The target is a bacterial PadR family transcriptional regulator.

Target sequence: MAQTFLDNWVTQVRKGLLELSILNAIRPGRRYGYDIVKSLRAMEGLVISEGTIYPILSRFRREGLVEATIEPSPDGPARRYYALTPAGVGLLRRMNAYWEQVKRGLDSTVEKENMP

Starting nanobody binder, numbered sequentially along the chain: EVQLVESGGGLVQPGGSLTLSCAASGFTFSDKFMAWYRQAPGKKRELVAGIDEEGIINYADSVKGRFTISRDNAKNSVYLQMNSLRAEDTAVYYCAAQNFNPFSRAEMYVYWGQGTLVTVSS

Structure prediction before any mutation:
């Protein structure tokens, strides 16, 4: 029972953090999709797969948070680059601010328990 | 087996119109970037128009305003409407299919049709 609870909780945490992590990975600017995945794989605690990232990126595009551009290559396959829209930048700032608020609240609780 | 079969090529006068069609089979069509490339003799192959799985379209600057790409996922088909054709549009036109797989550095998964010839000549 404790293992099942932990597994479920970890799953929910990962789901909530993955969207935030994807948007932050795009934020530096125009990003090739492979580089986005590479950045996300470097993050501890995230499990990413083709089946999770594509649906999220697709939804972000449909919601107007992310845009894509396609660059052709005469000698090879085309590449798709992602960037945040102005709406996406605004939303990400609010999401990061909320996440920071959550982090500070949790850290304050832990610090109180550790202080005599 | 993957197949991309182009049709609709032919001889047309300058200013004329043609519609190219590409019928696809052997793969999941709806999640692919579908594209038309062309290659004139002695020239590099170039992307003419592409449409991704979300309907985002890319056109070469030389064809903007004259060519229109569309897709029909129910018929596994992609189309290129070519209007106001010019002599420099003469080429073999190829249908291509690709996915944008962010888990791979190599996009070896471009599938090509055999091509259809478009000749624009008076």
């Amino acid at each position: 029972m404790a293992q099942t609870f932990l597994d479920n909780w970890v799953t929910q945490v990962r789901k909530g953090l993955l969207e935030l992590s994807i948007l932050n990975a795009i934020r530096p600017g125009r990003r090739y999709g492979y580089d986005i995945v590479k950045s996300l794989r470097a993050m501890e605690g995230l499990v990413i797969s083709e089946g999770t990232i594509y649906p999220i990126l697709s939804r972000f595009r449909r919601e107007g948070l992310v845009e894509a551009t396609i660059e052709p290559s005469p000698d090879g396959p085309a590449r798709r680059y992602y960037a945040l829209t102005p709406a996406g930048v605004g939303l990400l700032r609010r999401m990061n601010a909320y996440w920071e608020q959550v982090k500070r609240g949790l850290d304050s609780t832990v610090e109180k328990e550790n202080m005599p | 087996e993957v197949q991309l079969v182009e049709s609709g090529g032919g001889l047309v006068q300058p200013g004329g119109s043609l519609t190219l069609s590409c019928a696809a089979s052997g793969f999941t069509f709806s999640d692919k970037f579908m594209a038309w490339y062309r290659q004139a003799p002695g020239k590099k192959r170039e992307l003419v128009a592409g449409i991704d799985e979300e309907g985002i379209i890319n056109y070469a600057d030389s064809v903007k305003g004259r060519f229109t790409i569309s897709r029909d996922n129910a018929k596994n088909s992609v189309y290129l409407q070519m209007n106001s054709l010019r002599a420099e549009d003469t080429a073999v036109y190829y249908c291509a299919a690709q996915n944008f797989n962010p888990f791979s550095r190599a996009e070896m998964y471009v599938y090509w049709g055999q091509g259809t010839l478009v000749t624009v000549s008076s």

Every structure and outcome described here is a computational prediction, and none has been measured.

What do E53Q and R105W together do to complex formation with the target? They are predicted to disfavour it, so the starting design remains the parent sequence. Beforehand, the binder's Glu53, in CDR2, forms a salt bridge with target Arg80, and its Arg105, in CDR3, rests against target Tyr34. The variant cannot be placed reliably on the target, so its contacts are unknown, and either mutation could be responsible.

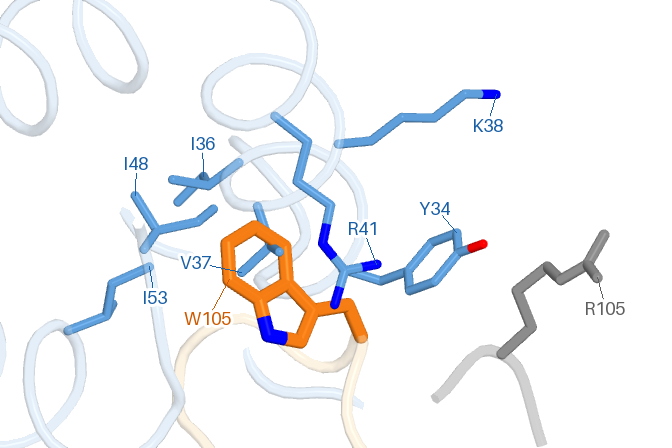
R105W laid onto the parent's pose near target Tyr34, Lys38 and Arg41, with the old side chain gray, the new one orange and target residues blue. Each close-up shows one of several predicted models, with close polar atoms joined by dashes; only those that persist from model to model count as bonds in the text.

Do E53W and E54Q make this nanobody a better binder? No, they are predicted to make it a far worse one. The parent's two glutamates supply the salt bridge to target Arg80 and a hydrogen bond to target Ser58. No dependable pose emerges without them, plausibly because the loop loses negative charge opposite an arginine-rich surface.

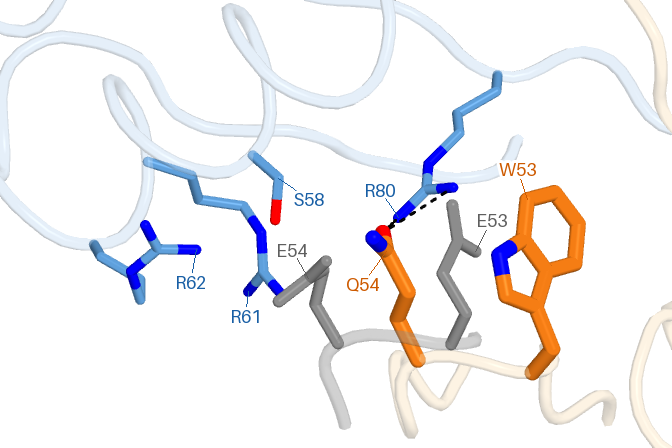
E53W and E54Q with target Ser58, Arg61, Arg62 and Arg80.

Relative to the parent sequence, is the variant with E54T and N101H tighter or looser? Neither: predicted affinity is about the same, and the parent stays. Binder Thr54 hydrogen bonds to target Arg61 in place of Ser58. Binder His101 gives up a backbone hydrogen bond to target Tyr54 and only grazes Glu50, while its neighbours lose some packing. The contacts do not show why these losses cost so little.

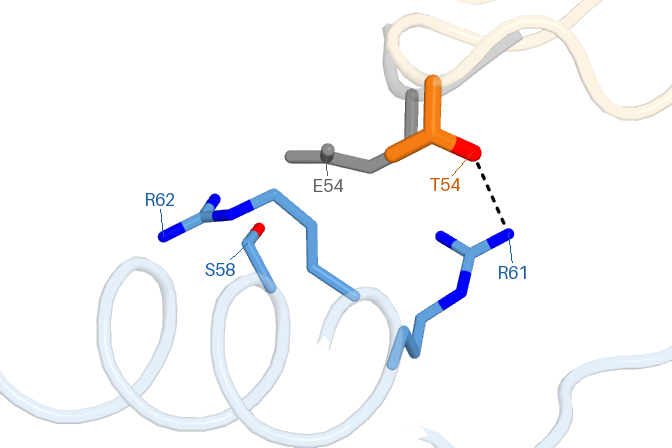
E54T with target Ser58, Arg61 and Arg62.

How do E53Q and I56Q affect binding strength? Predicted strength decreases. The binder's Ile56 only brushes target Arg61 in the parent, whereas its Glu53 holds a salt bridge. That makes the lost charge the likelier cause, although the variant's placement is uncertain and this trial cannot separate the mutations.

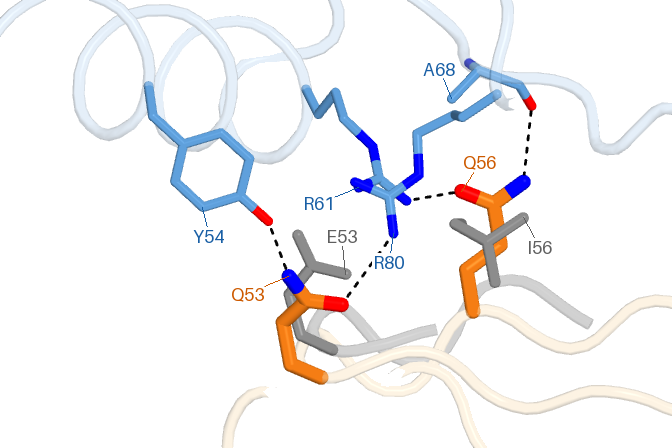
E53Q and I56Q with target Tyr54, Arg61, Ala68 and Arg80.

What should we expect of F103P in forming the complex? Complex formation is predicted to be favoured, and this variant becomes the parent sequence. The binder's Phe103 lies against target Val37, Arg41, Ser49, Glu50 and Ile53, while proline scarcely reaches Glu50 and Gly51. Binder Pro102 also loses packing. In exchange, binder Asn58 meets target Ile70, and binder Asn101 packs against target Tyr54 and hydrogen bonds to Arg80. Proline restricts the backbone, so it may seat the loop differently, with the benefit arising at other residues.

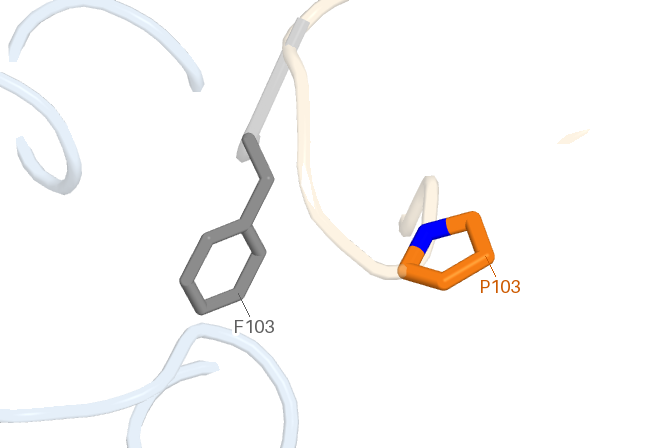
F103P, with the parent laid onto the variant's pose and no target residue near enough to draw.

Does E53Q alone improve the binder? No, the prediction is far worse, with no trustworthy pose. Glutamine is nearly the size of glutamate and can still hydrogen bond, but it cannot form a salt bridge with target Arg80. Because this trial isolates the mutation, we can reasonably infer that the charge matters.

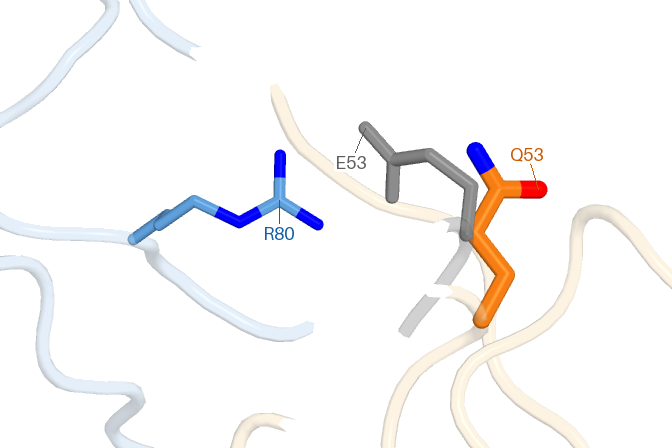
E53Q with target Arg80.

Is binding tighter or looser with R105G and V110A? It is predicted to be much looser. In the parent, Val110 packs against target Pro77 and Arg105 skims target Glu50; neither smaller replacement keeps a steady contact. Binder Asn101 also loses its bond to target Arg80, and binder Gln98 and Pro102 lose packing. Reduced nonpolar surface and glycine's flexibility may both unsettle CDR3.

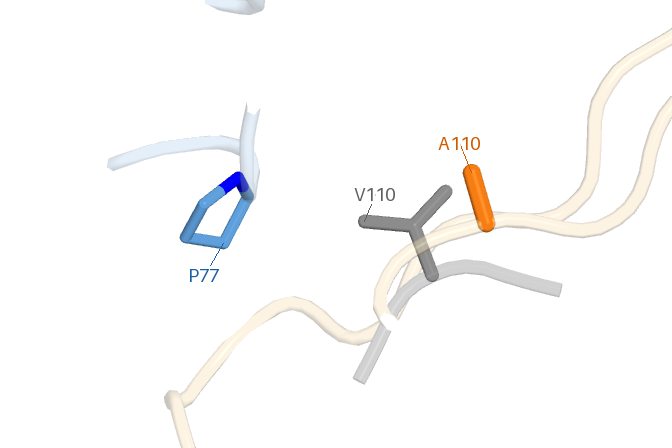
V110A with target Pro77.

What is the impact of D52E and E53K on binding strength? Computed strength falls sharply, and the binder finds no convincing position. Its Asp52 normally forms salt bridges with target Arg61 and Arg80. Glutamate lengthens that side chain, while lysine at binder position 53 puts a positive charge where target Arg80 would probably repel it.

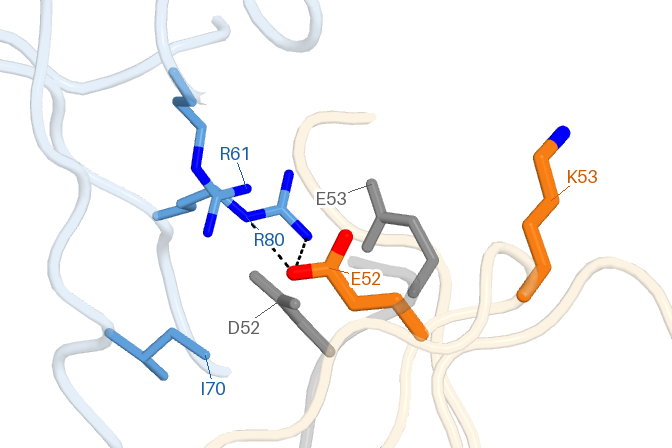
D52E and E53K with target Arg61, Ile70 and Arg80.

How does complex formation respond to N101Y and M108P? It is predicted to be disfavoured. The parent's Asn101 engages target Tyr54 and Arg80, and its Met108 lies against target Tyr32 and Pro77. Neither replacement holds a lasting contact, and binder Pro102 takes over from Ala106 against target Tyr34. Either mutation could account for the decline.

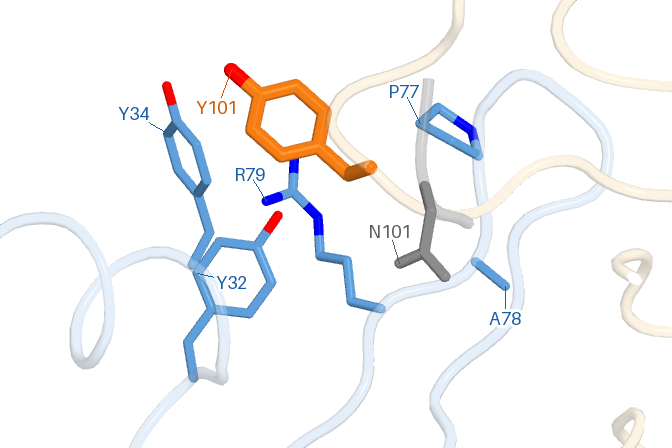
N101Y, with the parent laid onto the variant's pose, near target Tyr32, Tyr34 and Pro77.

Does S104H make a better binder? No, it is predicted to be much the same, and serine is retained. Binder Ser104 makes a backbone hydrogen bond to target Arg41, whereas histidine just brushes target Glu50. That bond therefore seems to contribute little.

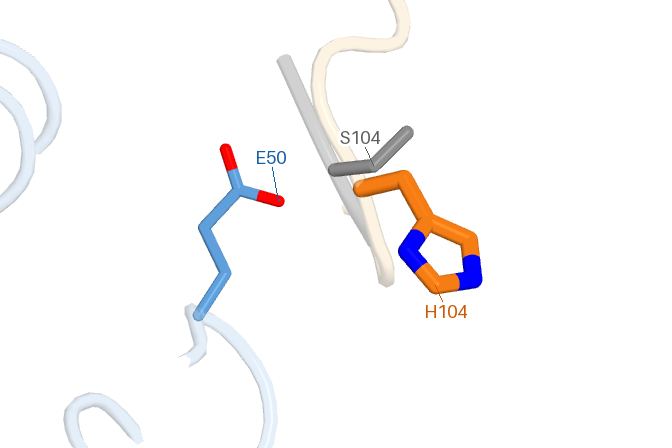
S104H with target Glu50.

Compared with the parent sequence, do Q98V and P103Y tighten or loosen binding? They loosen it greatly in the prediction. Binder Gln98 packs against target Pro77 and Ala78 and hydrogen bonds to the Ala78 backbone. Valine, shorter and without a polar side chain, hardly reaches Pro77. Binder Tyr103 stays as peripheral as proline, while Ala106 loses target Tyr34. The contacts point toward Q98V without isolating it.

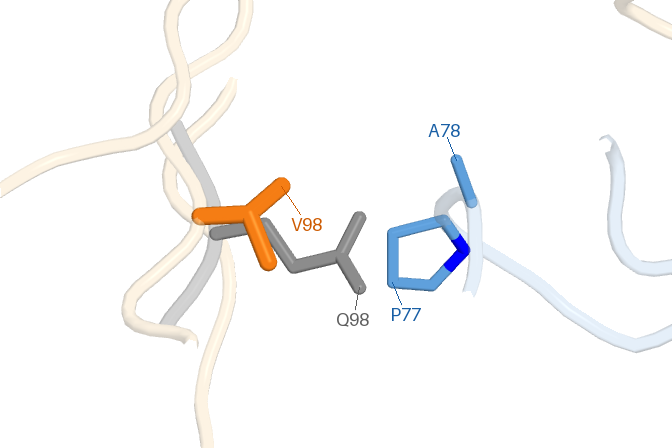
Q98V with target Pro77 and Ala78.

What happens to binding strength with D52E and E53Q? It is predicted to drop steeply, leaving no reliable pose to inspect. Both original residues pair with target Arg80. The result resembles E53Q alone, so a longer acid at binder position 52 apparently cannot replace the charge lost next door.

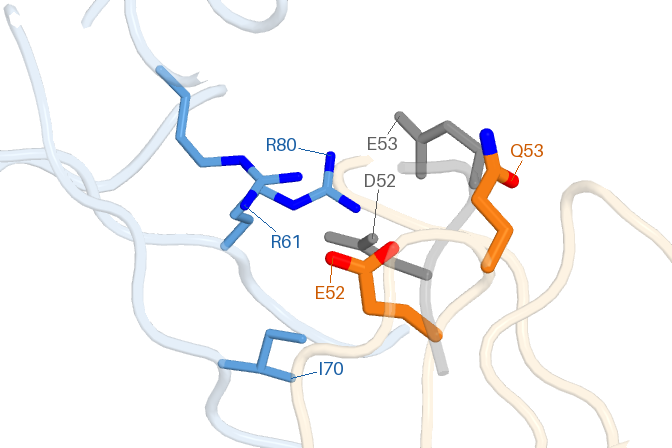
D52E and E53Q with target Arg61, Ile70 and Arg80.

What would N58I and P103K do to complex formation? They are predicted to favour it, and both enter the parent sequence. Binder Ile58 gives up asparagine's hydrogen bond to the backbone of target Ile70 but still packs against that residue, now as a nonpolar partner. Binder Lys103 lies against the oppositely charged target Glu50, though no salt bridge is modelled. Either mutation may help. Elsewhere, binder Pro102 gains packing against target Tyr34 and a backbone hydrogen bond to Tyr54, some other CDR3 packing disappears, and binder Arg105 comes close to the like charge of target Lys38.

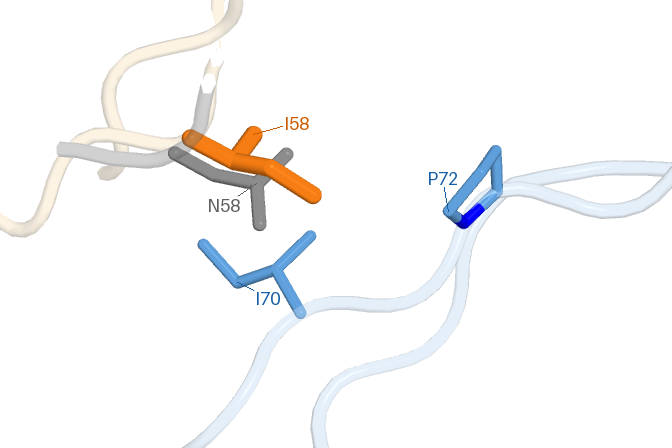
N58I with target Ile70 and Pro72.

Is the binder improved by N101Y and K103P? No, it is predicted to be worse. Binder Tyr101 still rests against target Tyr54 but lacks the hydrogen bond to Arg80, and proline loses lysine's contact with target Glu50. The salt bridge from binder Glu54 to target Arg61 also goes, as does the backbone bond from binder Pro102, suggesting effects across both loops.

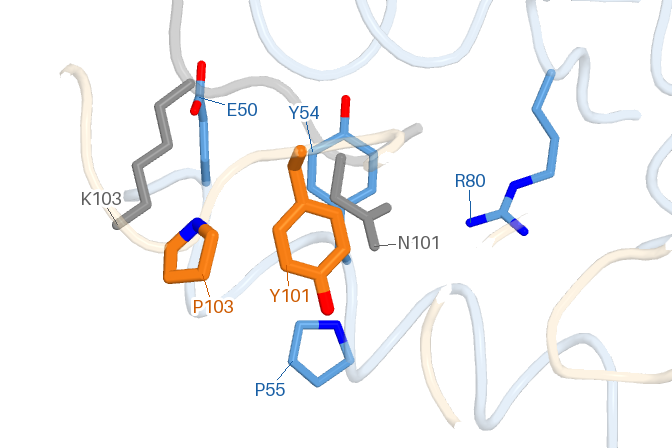
N101Y and K103P with target Glu50, Tyr54 and Arg80.

Is the variant with I56L and F100L a tighter or a looser binder? Tighter, by prediction, and it becomes the parent sequence. Where binder Ile56 only grazes target Arg61 and Ile70, leucine packs against Ala68 and Ile70. Binder Leu100 keeps phenylalanine's contacts with target Ile70, Ala78 and Arg80, dropping Arg79. Leucine's shape may fit better around Ile70, but the gain belongs to the pair.

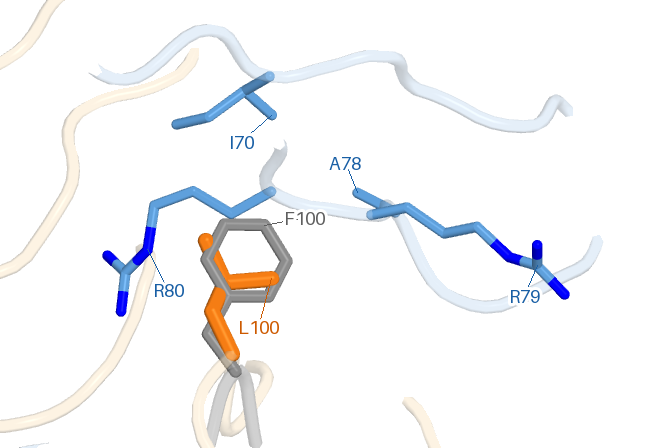
F100L with target Ile70, Ala78, Arg79 and Arg80.

How does binding strength change with L56I and N101V? Modelled strength decreases. Binder Ile56 leans against target Arg61 instead of Ala68 and Ile70. Binder Val101 keeps the packing with target Tyr54, but its side chain cannot hydrogen bond to Arg80. Both losses may contribute.

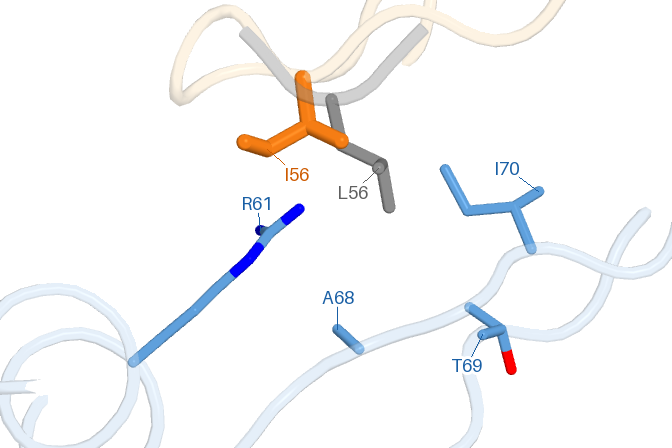
L56I with target Arg61, Ala68, Thr69 and Ile70.

What follows for complex formation from D52E and Q98W? It is predicted to be disfavoured. Binder Glu52 keeps the salt bridges to target Arg61 and Arg80, and Trp98 preserves glutamine's contacts, including the hydrogen bond. However, binder residues 52 and 100 lose target Ile70, Leu100 also leaves target Ala78, and Leu56 shifts from target Ala68 to Thr69. The larger side chains may disturb the surrounding fit.

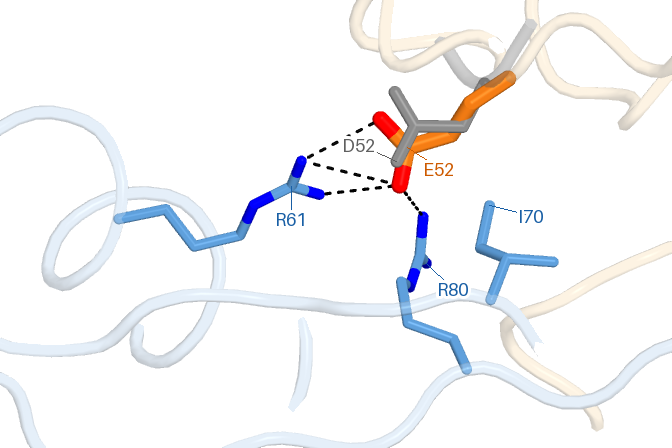
D52E with target Arg61, Ile70 and Arg80.

Does N101Y by itself give a better binder? No, a worse one is predicted. Tyrosine preserves the packing against target Tyr54 but loses the hydrogen bond to Arg80, as valine does, which suggests that this bond is asparagine's advantage. Histidine is tolerated in an earlier paired trial, but there the parent has no such bond to lose.

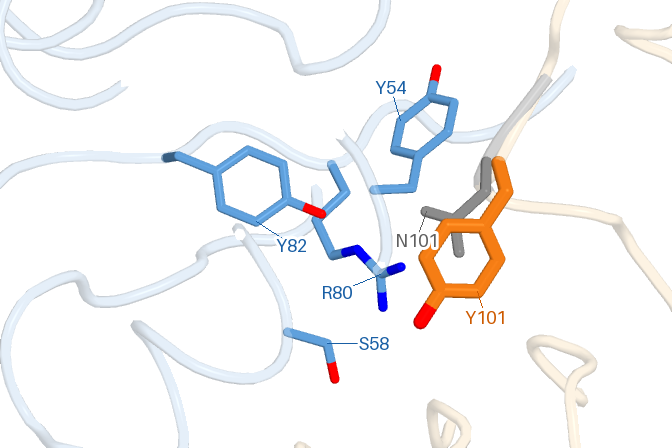
N101Y with target Tyr54, Ser58, Arg80 and Tyr82.

Against the parent sequence, is the variant with I58V and R105P tighter or looser? Neither: computed affinity roughly matches, and the parent is kept. Binder Val58 still packs against target Ile70, and Pro105, like arginine, only skims target Tyr34. A smaller nonpolar residue seems sufficient at binder position 58.

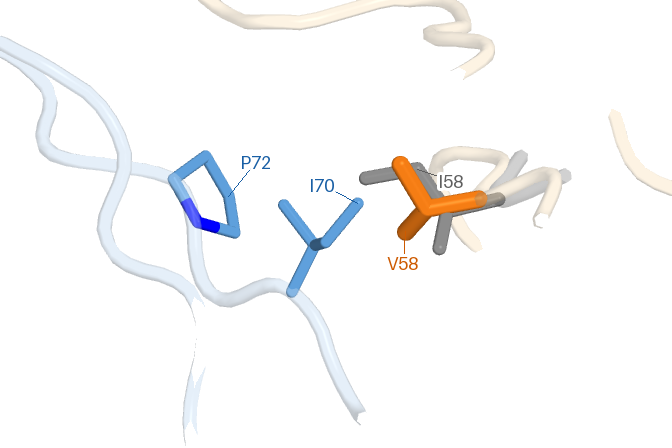
I58V with target Ile70 and Pro72.

The best design overall carries I56L, N58I, F100L and F103K relative to the start. It is predicted to bind far better than the starting design, with a confidently modelled interface.

Its sequence is: EVQLVESGGGLVQPGGSLTLSCAASGFTFSDKFMAWYRQAPGKKRELVAGIDEEGLIIYADSVKGRFTISRDNAKNSVYLQMNSLRAEDTAVYYCAAQNLNPKSRAEMYVYWGQGTLVTVSS

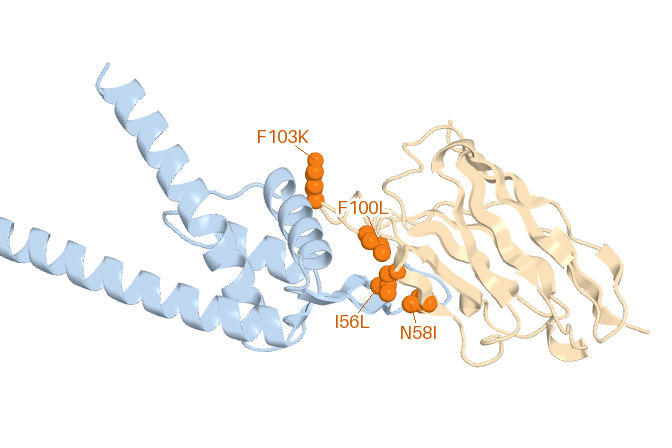
The whole final complex, with the target pale blue, the binder pale orange and side chains that differ from the start as orange spheres.

So what does this target want from a binder? The predictions favour an acidic CDR2 facing its arginines: Asp52 paired with target Arg61 and Arg80, and Glu53 with Arg80. Binder Glu54 reaches target Ser58 and Arg62 but appears more tolerant. Around target Ile70, they favour aliphatic side chains, namely the binder's Leu56, Leu100 and isoleucine or valine at 58, although these are only tested in pairs of mutations.

In CDR3, the predictions favour Gln98 bonding to the backbone of target Ala78, a small polar Asn101 linking target Tyr54 and Arg80, and nonpolar Val110 against target Pro77. The binder's Pro102 and Met108 cover target Tyr34, and its Lys103 meets target Glu50, while positions 104 and 105 allow some variation. The predictions argue against neutralising or reversing the charge at binder position 53, sacrificing the hydrogen bonds of Gln98 or Asn101, and enlarging residues 52 and 98 together.